The starting design is an 85-residue helical minibinder that lays its first two helices against a DUF4406 domain-containing protein from Pseudomonadota. Nothing here is measured in the laboratory: structures and binding effects alike are computational predictions.

Target sequence: MIHLYISGPMTGLPDFNRPAFHQAAAELRAAGYQVTNPAEKDTPTEAPWIEHMRADVKAMMDCDGVALLDGWSASRGANIEVHLAHGLGLPVHGVFVWRCGLVHLPTQPIMEG

Starting binder: MDIDKMSDKEYVKIILELQKEVVEELLEKYKNEEDKTKVFLEISSFLDKKLEYFIENNKDMEEEYINEVIKESTKIKEEVKKRLN

Backbone model:
Amino acid sequence: MIHLYISGPMTGLPDFNRPAFHQAAAELRAAGYQVTNPAEKDTPTEAPWIEHMRADVKAMMDCDGVALLDGWSASRGANIEVHLAHGLGLPVHGVFVWRCGLVHLPTQPIMEG
Amino acid sequence: MDIDKMSDKEYVKIILELQKEVVEELLEKYKNEEDKTKVFLEISSFLDKKLEYFIENNKDMEEEYINEVIKESTKIKEEVKKRLN
Repeated sequence: MIHLYISGPMTGLPDFNRPAFHQAAAELRAAGYQVTNPAEKDTPTEAPWIEHMRADVKAMMDCDGVALLDGWSASRGANIEVHLAHGLGLPVHGVFVWRCGLVHLPTQPIMEG
Repeated sequence: MDIDKMSDKEYVKIILELQKEVVEELLEKYKNEEDKTKVFLEISSFLDKKLEYFIENNKDMEEEYINEVIKESTKIKEEVKKRLN
């Protein structure tokens, strides 16, 4: 099962943009993906922002790809995640691209030559 | 710190801190790998791809910060090479 990490803007948006994260998670799960949704984590609210990012990066390292919410390019946090994902060789695409099955990961052998 | 008001200086500092964390996680992941050259190459690939992406997407950033990212990438490779030998 392909495991996706959701990345997108949170800070400065109503309710930390949780509705958009939860909607994307529901759509990707319905499409057959395993999903890590950072809006669902139970990190202590008093922890510094950098410690939230450290936990998120560790979770992303266990995923097969990154699904982007709209507005990610204006978010410094989402840009950091995309920057690191690129270094890790993780495919990065918008939620729509993943949901529609338009991404082919190299781990599946091609049968029938 | 408010991430929406993050300066280029702060952005670079955070990226460099997090890349160190990723390198440590990779070293832990491969701690039992017998082929240490493979481990070094995997970590170097992470650093090289990340550096390439950074330069491509931050062309307007002050050269000082770009040079700092380049310098740190080289430094981490040297440190990792020593730790694996």

Binder helix 1 runs Tyr11, Ile14, Ile15 and Leu18 along a hydrophobic surface that includes target Trp49, Met53, Ile80 and Leu84. Alongside, binder Asp8, Glu21 and Glu25 form salt bridges with target Arg76, Arg54 and Lys58, respectively. From helix 2, binder Phe46 rests on target Leu84, Gly87 and Leu88. Each trial makes swaps in the best binder so far, called the parent sequence, which only an improvement replaces.

Trial 1 puts p.Asp8Ile, p.Ile14Val and p.Lys49Ala on the binder: predicted binding is down against the parent sequence. Ile8 cannot keep the salt bridge to target Arg76, and Ala49 no longer reaches target His86, while Val14 retains target Trp49 and Ile80. The lost charge pair is a plausible cost, although no swap is isolated.

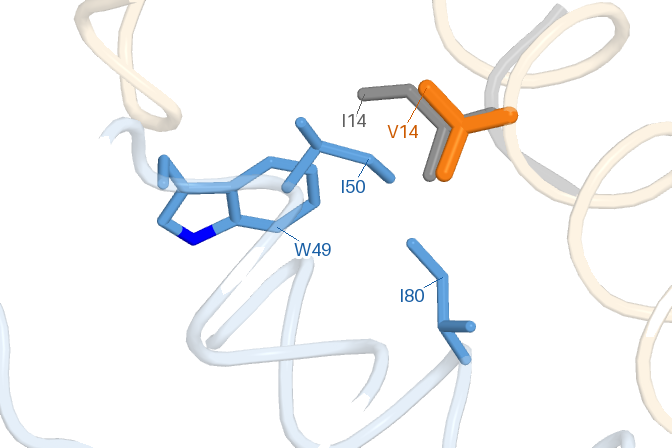
The p.Ile14Val swap, with the old side chain gray, the new one orange, and target Trp49, Ile50 and Ile80 blue. In every panel, a dashed line is a polar contact in that particular model; the discussion ignores those that don't recur across predictions.

In trial 2, the p.Glu21Asp, p.Glu42Lys and p.Lys49Arg variant is expected to bind more strongly than the parent sequence. Arg49 adds a hydrogen bond to the backbone of target Gly87, Asp21 preserves the bridge to target Arg54, and position 42 makes no lasting contact. Arginine suits the exposed carbonyls at a helix end, which may explain the gain. All three swaps carry forward.

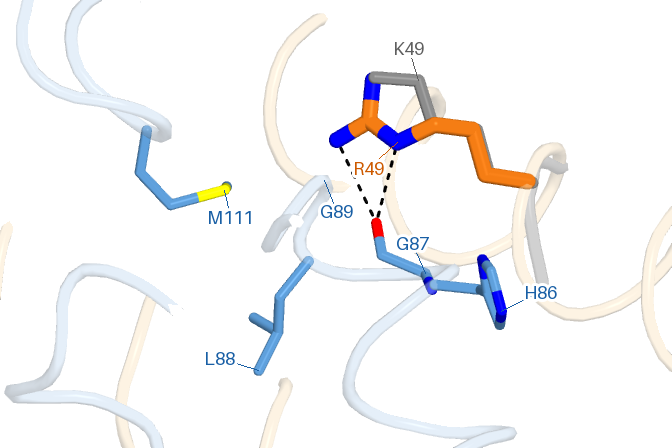
The p.Lys49Arg swap beside target His86, Gly87 and Leu88.

With p.Asp8Glu, p.Asp21Thr and p.Glu25Ser in trial 3, predicted binding holds steady. These positions give up their salt bridges to target Arg76, Arg54 and Lys58, although Thr21 hydrogen-bonds to that same Arg54. Exposed charge pairs compete with water and may contribute little, which cautions against blaming trial 1 on binder Asp8 alone.

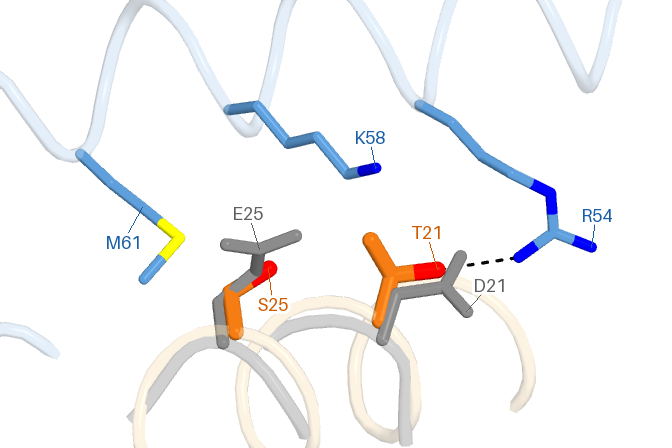
The p.Glu25Ser and p.Asp21Thr swaps with target Arg54, Lys58 and Met61.

Trial 4 places p.Ile3Pro on the binder: computed binding is flat. Like isoleucine, Pro3 lies against target Trp49, and it also reaches target Thr11. The binder's opening loop accommodates the rigid ring without evident benefit, so Ile3 stays.

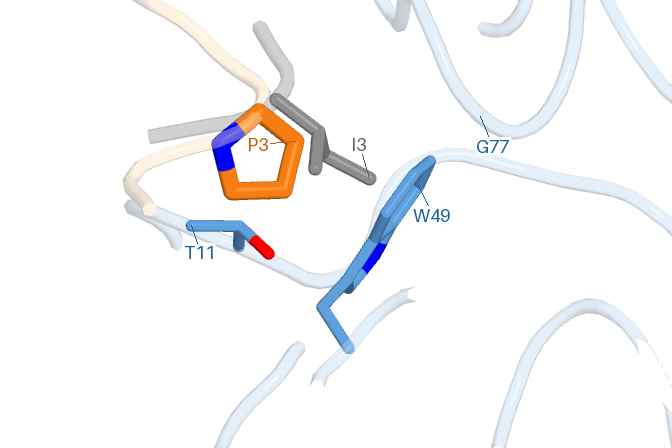
The p.Ile3Pro swap near target Thr11 and Trp49.

In trial 5, the p.Phe46Tyr variant is predicted to bind far more weakly than the parent sequence. The ring keeps target Gly87 and Leu88 but loses Leu84, and binder Ile14 comes off target Ile80. A single added hydroxyl is responsible, probably because this nonpolar site offers it neither room nor a hydrogen-bond partner.

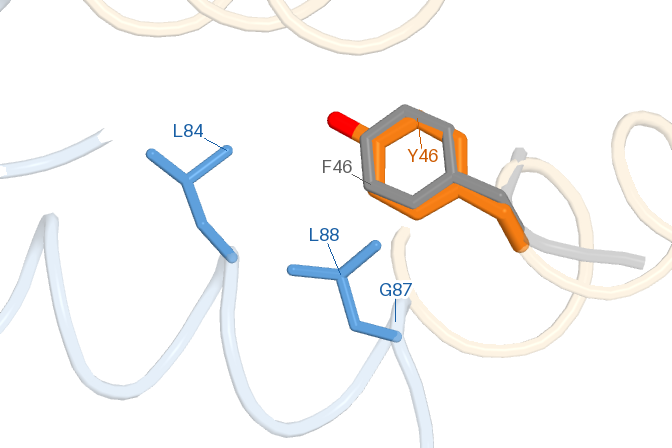
The p.Phe46Tyr swap against target Leu84, Gly87 and Leu88.

With p.Ile14Trp, p.Tyr30Lys and p.Phe46Asn in trial 6, modelled binding weakens sharply. Small, polar Asn46 abandons the patch that phenylalanine covers, bulky Trp14 trades target Ile80 for Ile50, and position 30 remains unengaged. Binder Glu25 also loses its salt bridge. The result fits a need for a nonpolar ring at 46, though the other swaps may contribute.

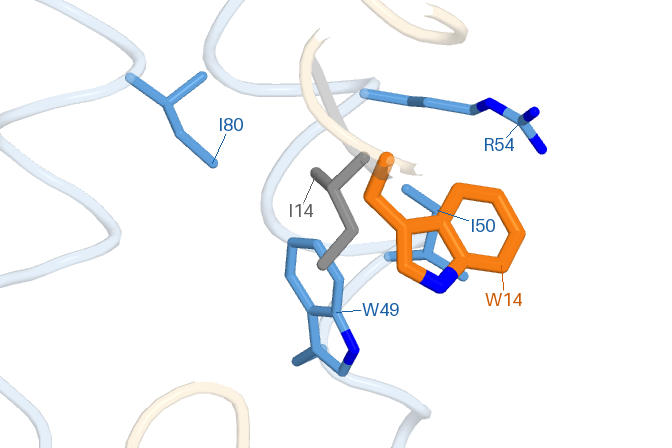
The p.Ile14Trp swap among target Trp49, Ile50, Arg54 and Ile80.

Trial 7 brings p.Ile15Leu, p.Leu18Ile and p.Tyr30Val to the binder: predicted binding is level with the parent sequence. Leu15 shifts from target Ile80 to Leu84, Ile18 adds target Val57, and Val30 stays out of the interface. This stretch of the target seems to accept similarly sized aliphatic side chains, however they branch.

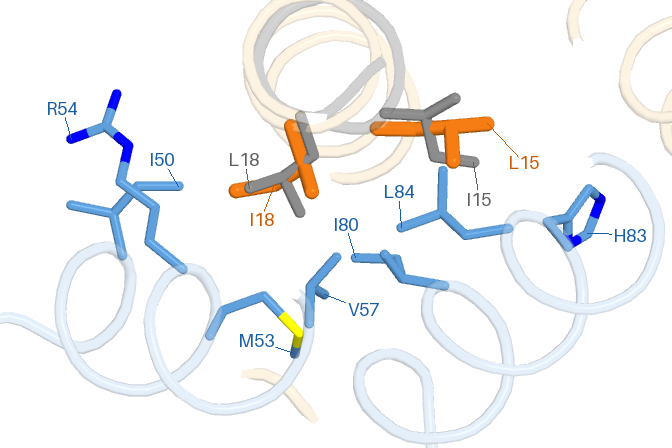
The p.Leu18Ile and p.Ile15Leu swaps with target Met53, Val57, Ile80, His83 and Leu84.

In trial 8, the p.Gln19Tyr, p.Tyr30Val and p.Lys42Asn variant is expected to bind much more weakly. It cannot be placed reliably on the target, so its contacts offer no explanation. In the parent sequence, Gln19 only grazes target Leu84, and the other two positions have no stable partner.

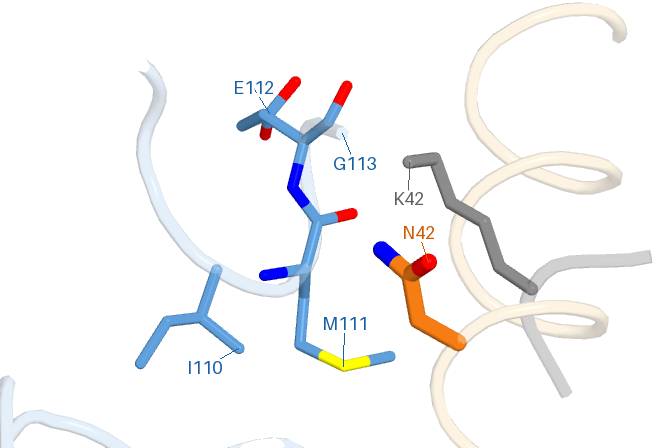
The p.Lys42Asn swap, with the variant laid onto the parent sequence's pose, near target Ile110, Met111, Glu112 and Gly113.

With p.Ile3Pro, p.Asp4Asn and p.Tyr30Phe in trial 9, predicted binding improves. Unlike tyrosine, Phe30 settles against Met111 and Glu112 in the target's tail, which binder Lys29 and Lys38 also engage. Pro3 again adds target Thr11, and position 4 remains peripheral. Since proline alone is neutral in trial 4, recruiting the tail is the likelier explanation. All three swaps are kept.

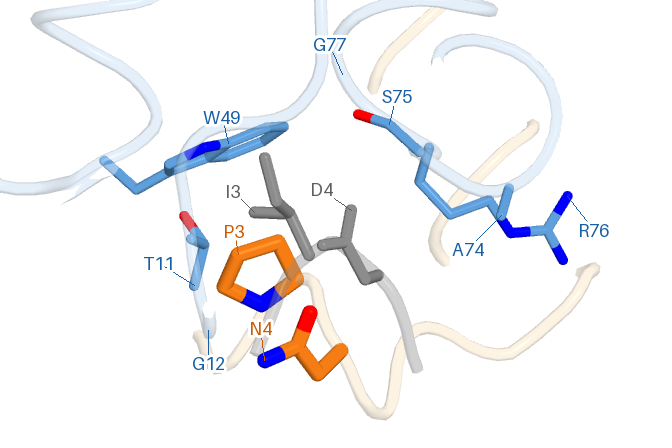
The p.Ile3Pro and p.Asp4Asn swaps near target Thr11, Gly12, Trp49 and Arg76.

Trial 10 makes p.Tyr11Phe on the binder: computed binding is up on the parent sequence. The ring retains target Arg76 and Ile80 and adds Asn79 and His83, while binder Met1 and Met6 gain target Trp49 and Ile80, respectively. Shedding the hydroxyl presumably lets the ring sit more snugly against the target helix. Phe11 carries forward.

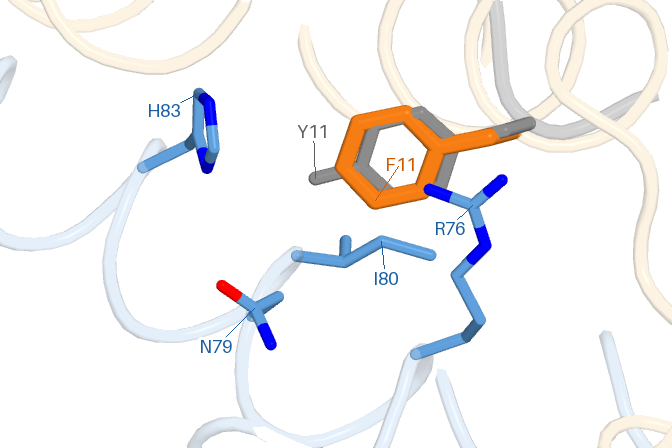
The p.Tyr11Phe swap with target Arg76, Asn79, Ile80 and His83.

In trial 11, the p.Asn4Asp variant is expected to bind on par with the parent sequence. Asn4 leans on target Thr11, whereas aspartate only brushes it. Asn4 stays, but this neutral reversal points further toward Phe30 as the source of the gain in trial 9.

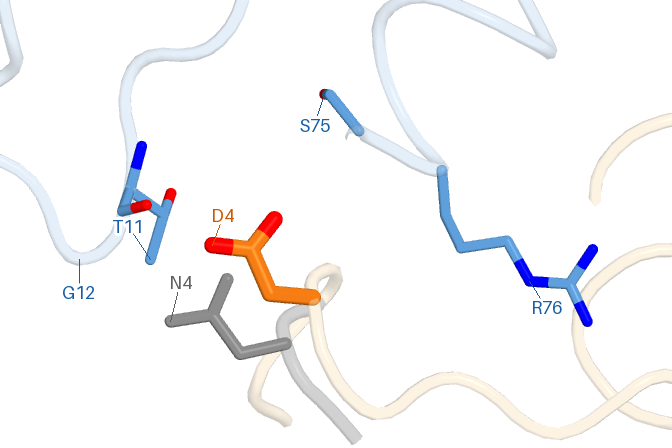
The p.Asn4Asp swap beside target Thr11, Gly12, Ser75 and Arg76.

With p.Ser7Asp, p.Gln19Ile and p.Lys29Ile in trial 12, predicted binding falls steeply. Lys29 lies along target Met111 and hydrogen-bonds to its backbone, a bond that isoleucine's side chain cannot make. Positions 7 and 19 are marginal contacts before and after. A looser hold on the tail may be the cause, though Gln19 is also replaced in the steep drop of trial 8.

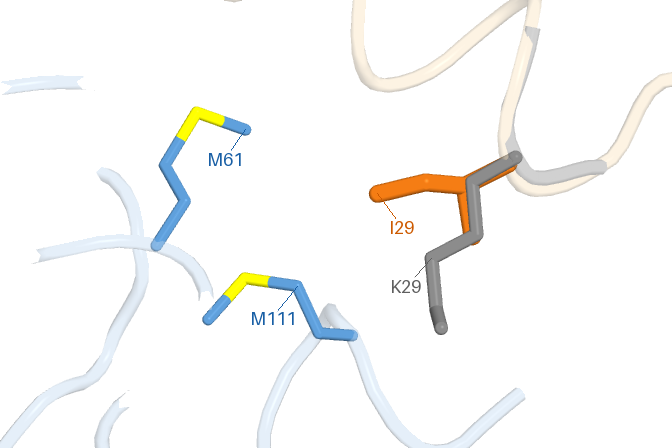
The p.Lys29Ile swap near target Met61 and Met111.

Trial 13 puts p.Ile15Leu, p.Lys20Arg and p.Lys50Phe on the binder: modelled binding is flat. Phe50 keeps target His83 and adds Leu84, but binder Leu18 loses its own contact with that leucine, so the changes may cancel. Leu15 keeps isoleucine's partners, and position 20 stays clear of the target.

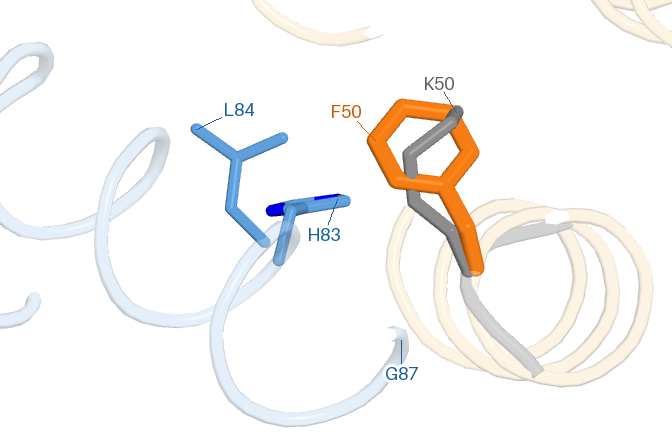
The p.Lys50Phe swap against target His83, Leu84 and Gly87.

In trial 14, the p.Pro3Ile, p.Phe11Tyr and p.Arg49Lys variant is predicted to bind more weakly than the parent sequence. Ile3 loses target Thr11, and Lys49 lacks arginine's hydrogen bonds to the backbone of target His86 and Gly87. Tyr11 hydrogen-bonds to target His83 but packs less widely. The new bond evidently does not repay the combined losses.

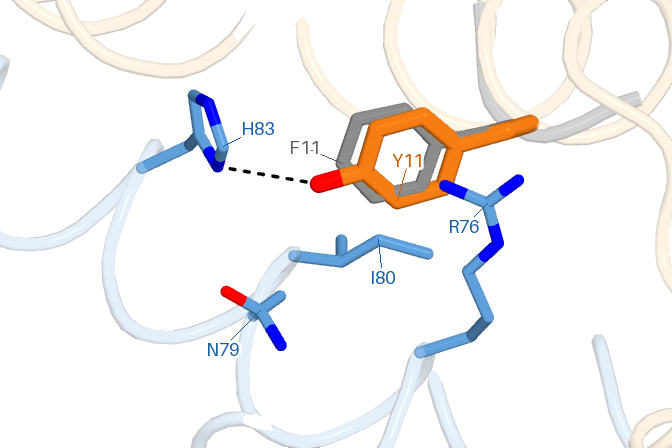
The p.Phe11Tyr swap with target Arg76, Asn79, Ile80 and His83.

With p.Ile15Leu alone in trial 15, computed binding holds steady. The side chain stays on target His83 and exchanges Ile80 for Leu84. One hydrophobic contact appears to be worth about as much as the other, and Ile15 remains.

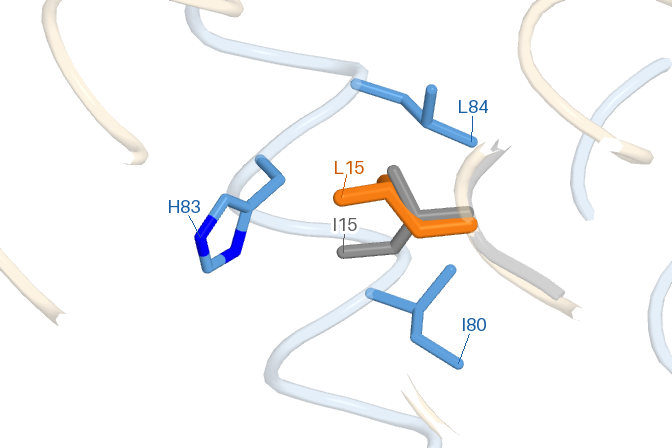
The p.Ile15Leu swap among target Ile80, His83 and Leu84.

Trial 16 places p.Phe30Tyr, p.Lys38Glu and p.Phe54Leu on the binder: predicted binding is down. Tyr30 merely skims target Met111, Glu38 loses a faint contact with target Gly113, and the smaller Leu54 still meets target His83. A hydroxyl at 30 again coincides with poorer packing on the tail, although its effect is not separated from the others.

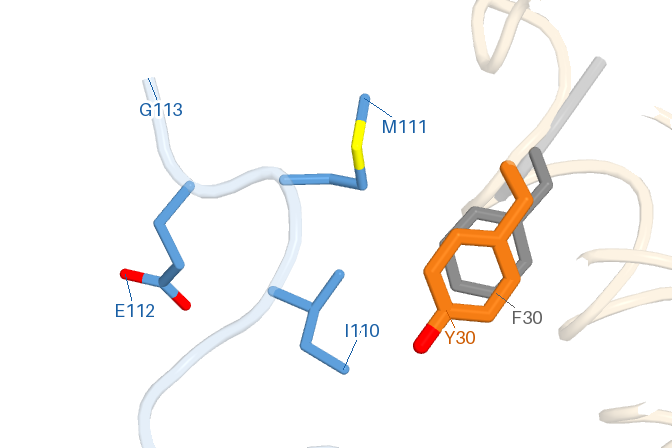
The p.Phe30Tyr swap beside target Ile110, Met111, Glu112 and Gly113.

In trial 17, the p.Ile15Leu, p.Lys50Phe and p.Tyr65Asp variant is expected to bind about as well as the parent sequence. Phe50 again adds target Leu84, Leu15 holds target Ile80 and His83, and position 65 in helix 3 has no lasting target contact. Binder Met1 and Met6 lose some packing, perhaps offsetting the added ring.

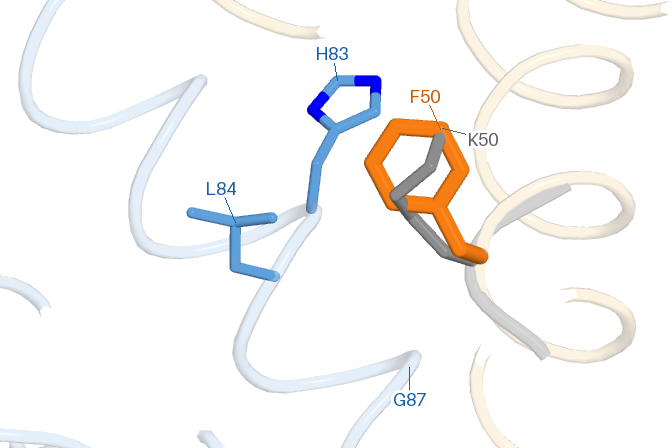
The p.Lys50Phe swap near target His83, Leu84 and Gly87.

With p.Pro3Leu in trial 18, predicted binding is essentially unchanged. Leucine covers target Thr11 and Trp49 just as proline does, suggesting that various nonpolar side chains serve here. Pro3 stays.

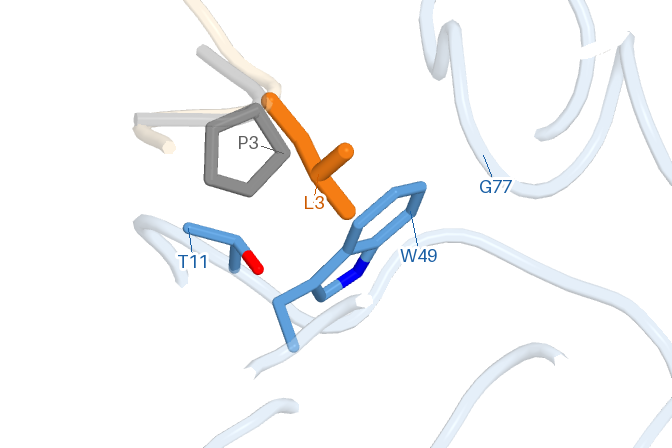
The p.Pro3Leu swap with target Thr11, Trp49 and Gly77.

The best design overall is that of trial 10, predicted to bind far better than the start. It carries p.Ile3Pro, p.Asp4Asn, p.Tyr11Phe, p.Glu21Asp, p.Tyr30Phe, p.Glu42Lys and p.Lys49Arg.

Final binder: MDPNKMSDKEFVKIILELQKDVVEELLEKFKNEEDKTKVFLKISSFLDRKLEYFIENNKDMEEEYINEVIKESTKIKEEVKKRLN

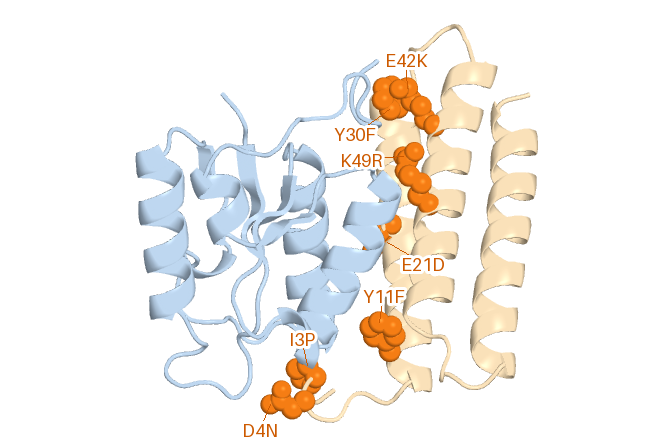
The whole final complex, with the target pale blue, the binder pale orange, and side chains that differ from the start as orange spheres.

Against this target, the predictions favor nonpolar rings at binder position 46, over target Leu84, Gly87 and Leu88, and at position 11, against target Arg76, Asn79, Ile80 and His83. Single swaps support both. Aliphatic side chains at binder positions 14, 15 and 18 complete the hydrophobic center. Grouped swaps suggest, less firmly, Phe30 and Lys29 to hold target Met111, and Arg49 to bond with the backbone of target His86 and Gly87.

Binder positions 3, 4, 15 and 50 tolerate the alternatives tried, and the salt bridges from 8, 21 and 25 appear negotiable. The predictions argue against tyrosine at 11, 46 and probably 30, and suggest caution in resizing Ile14 or replacing Gln19. Above all, they favor keeping polar groups off the rings that lie against the target's hydrophobic surfaces.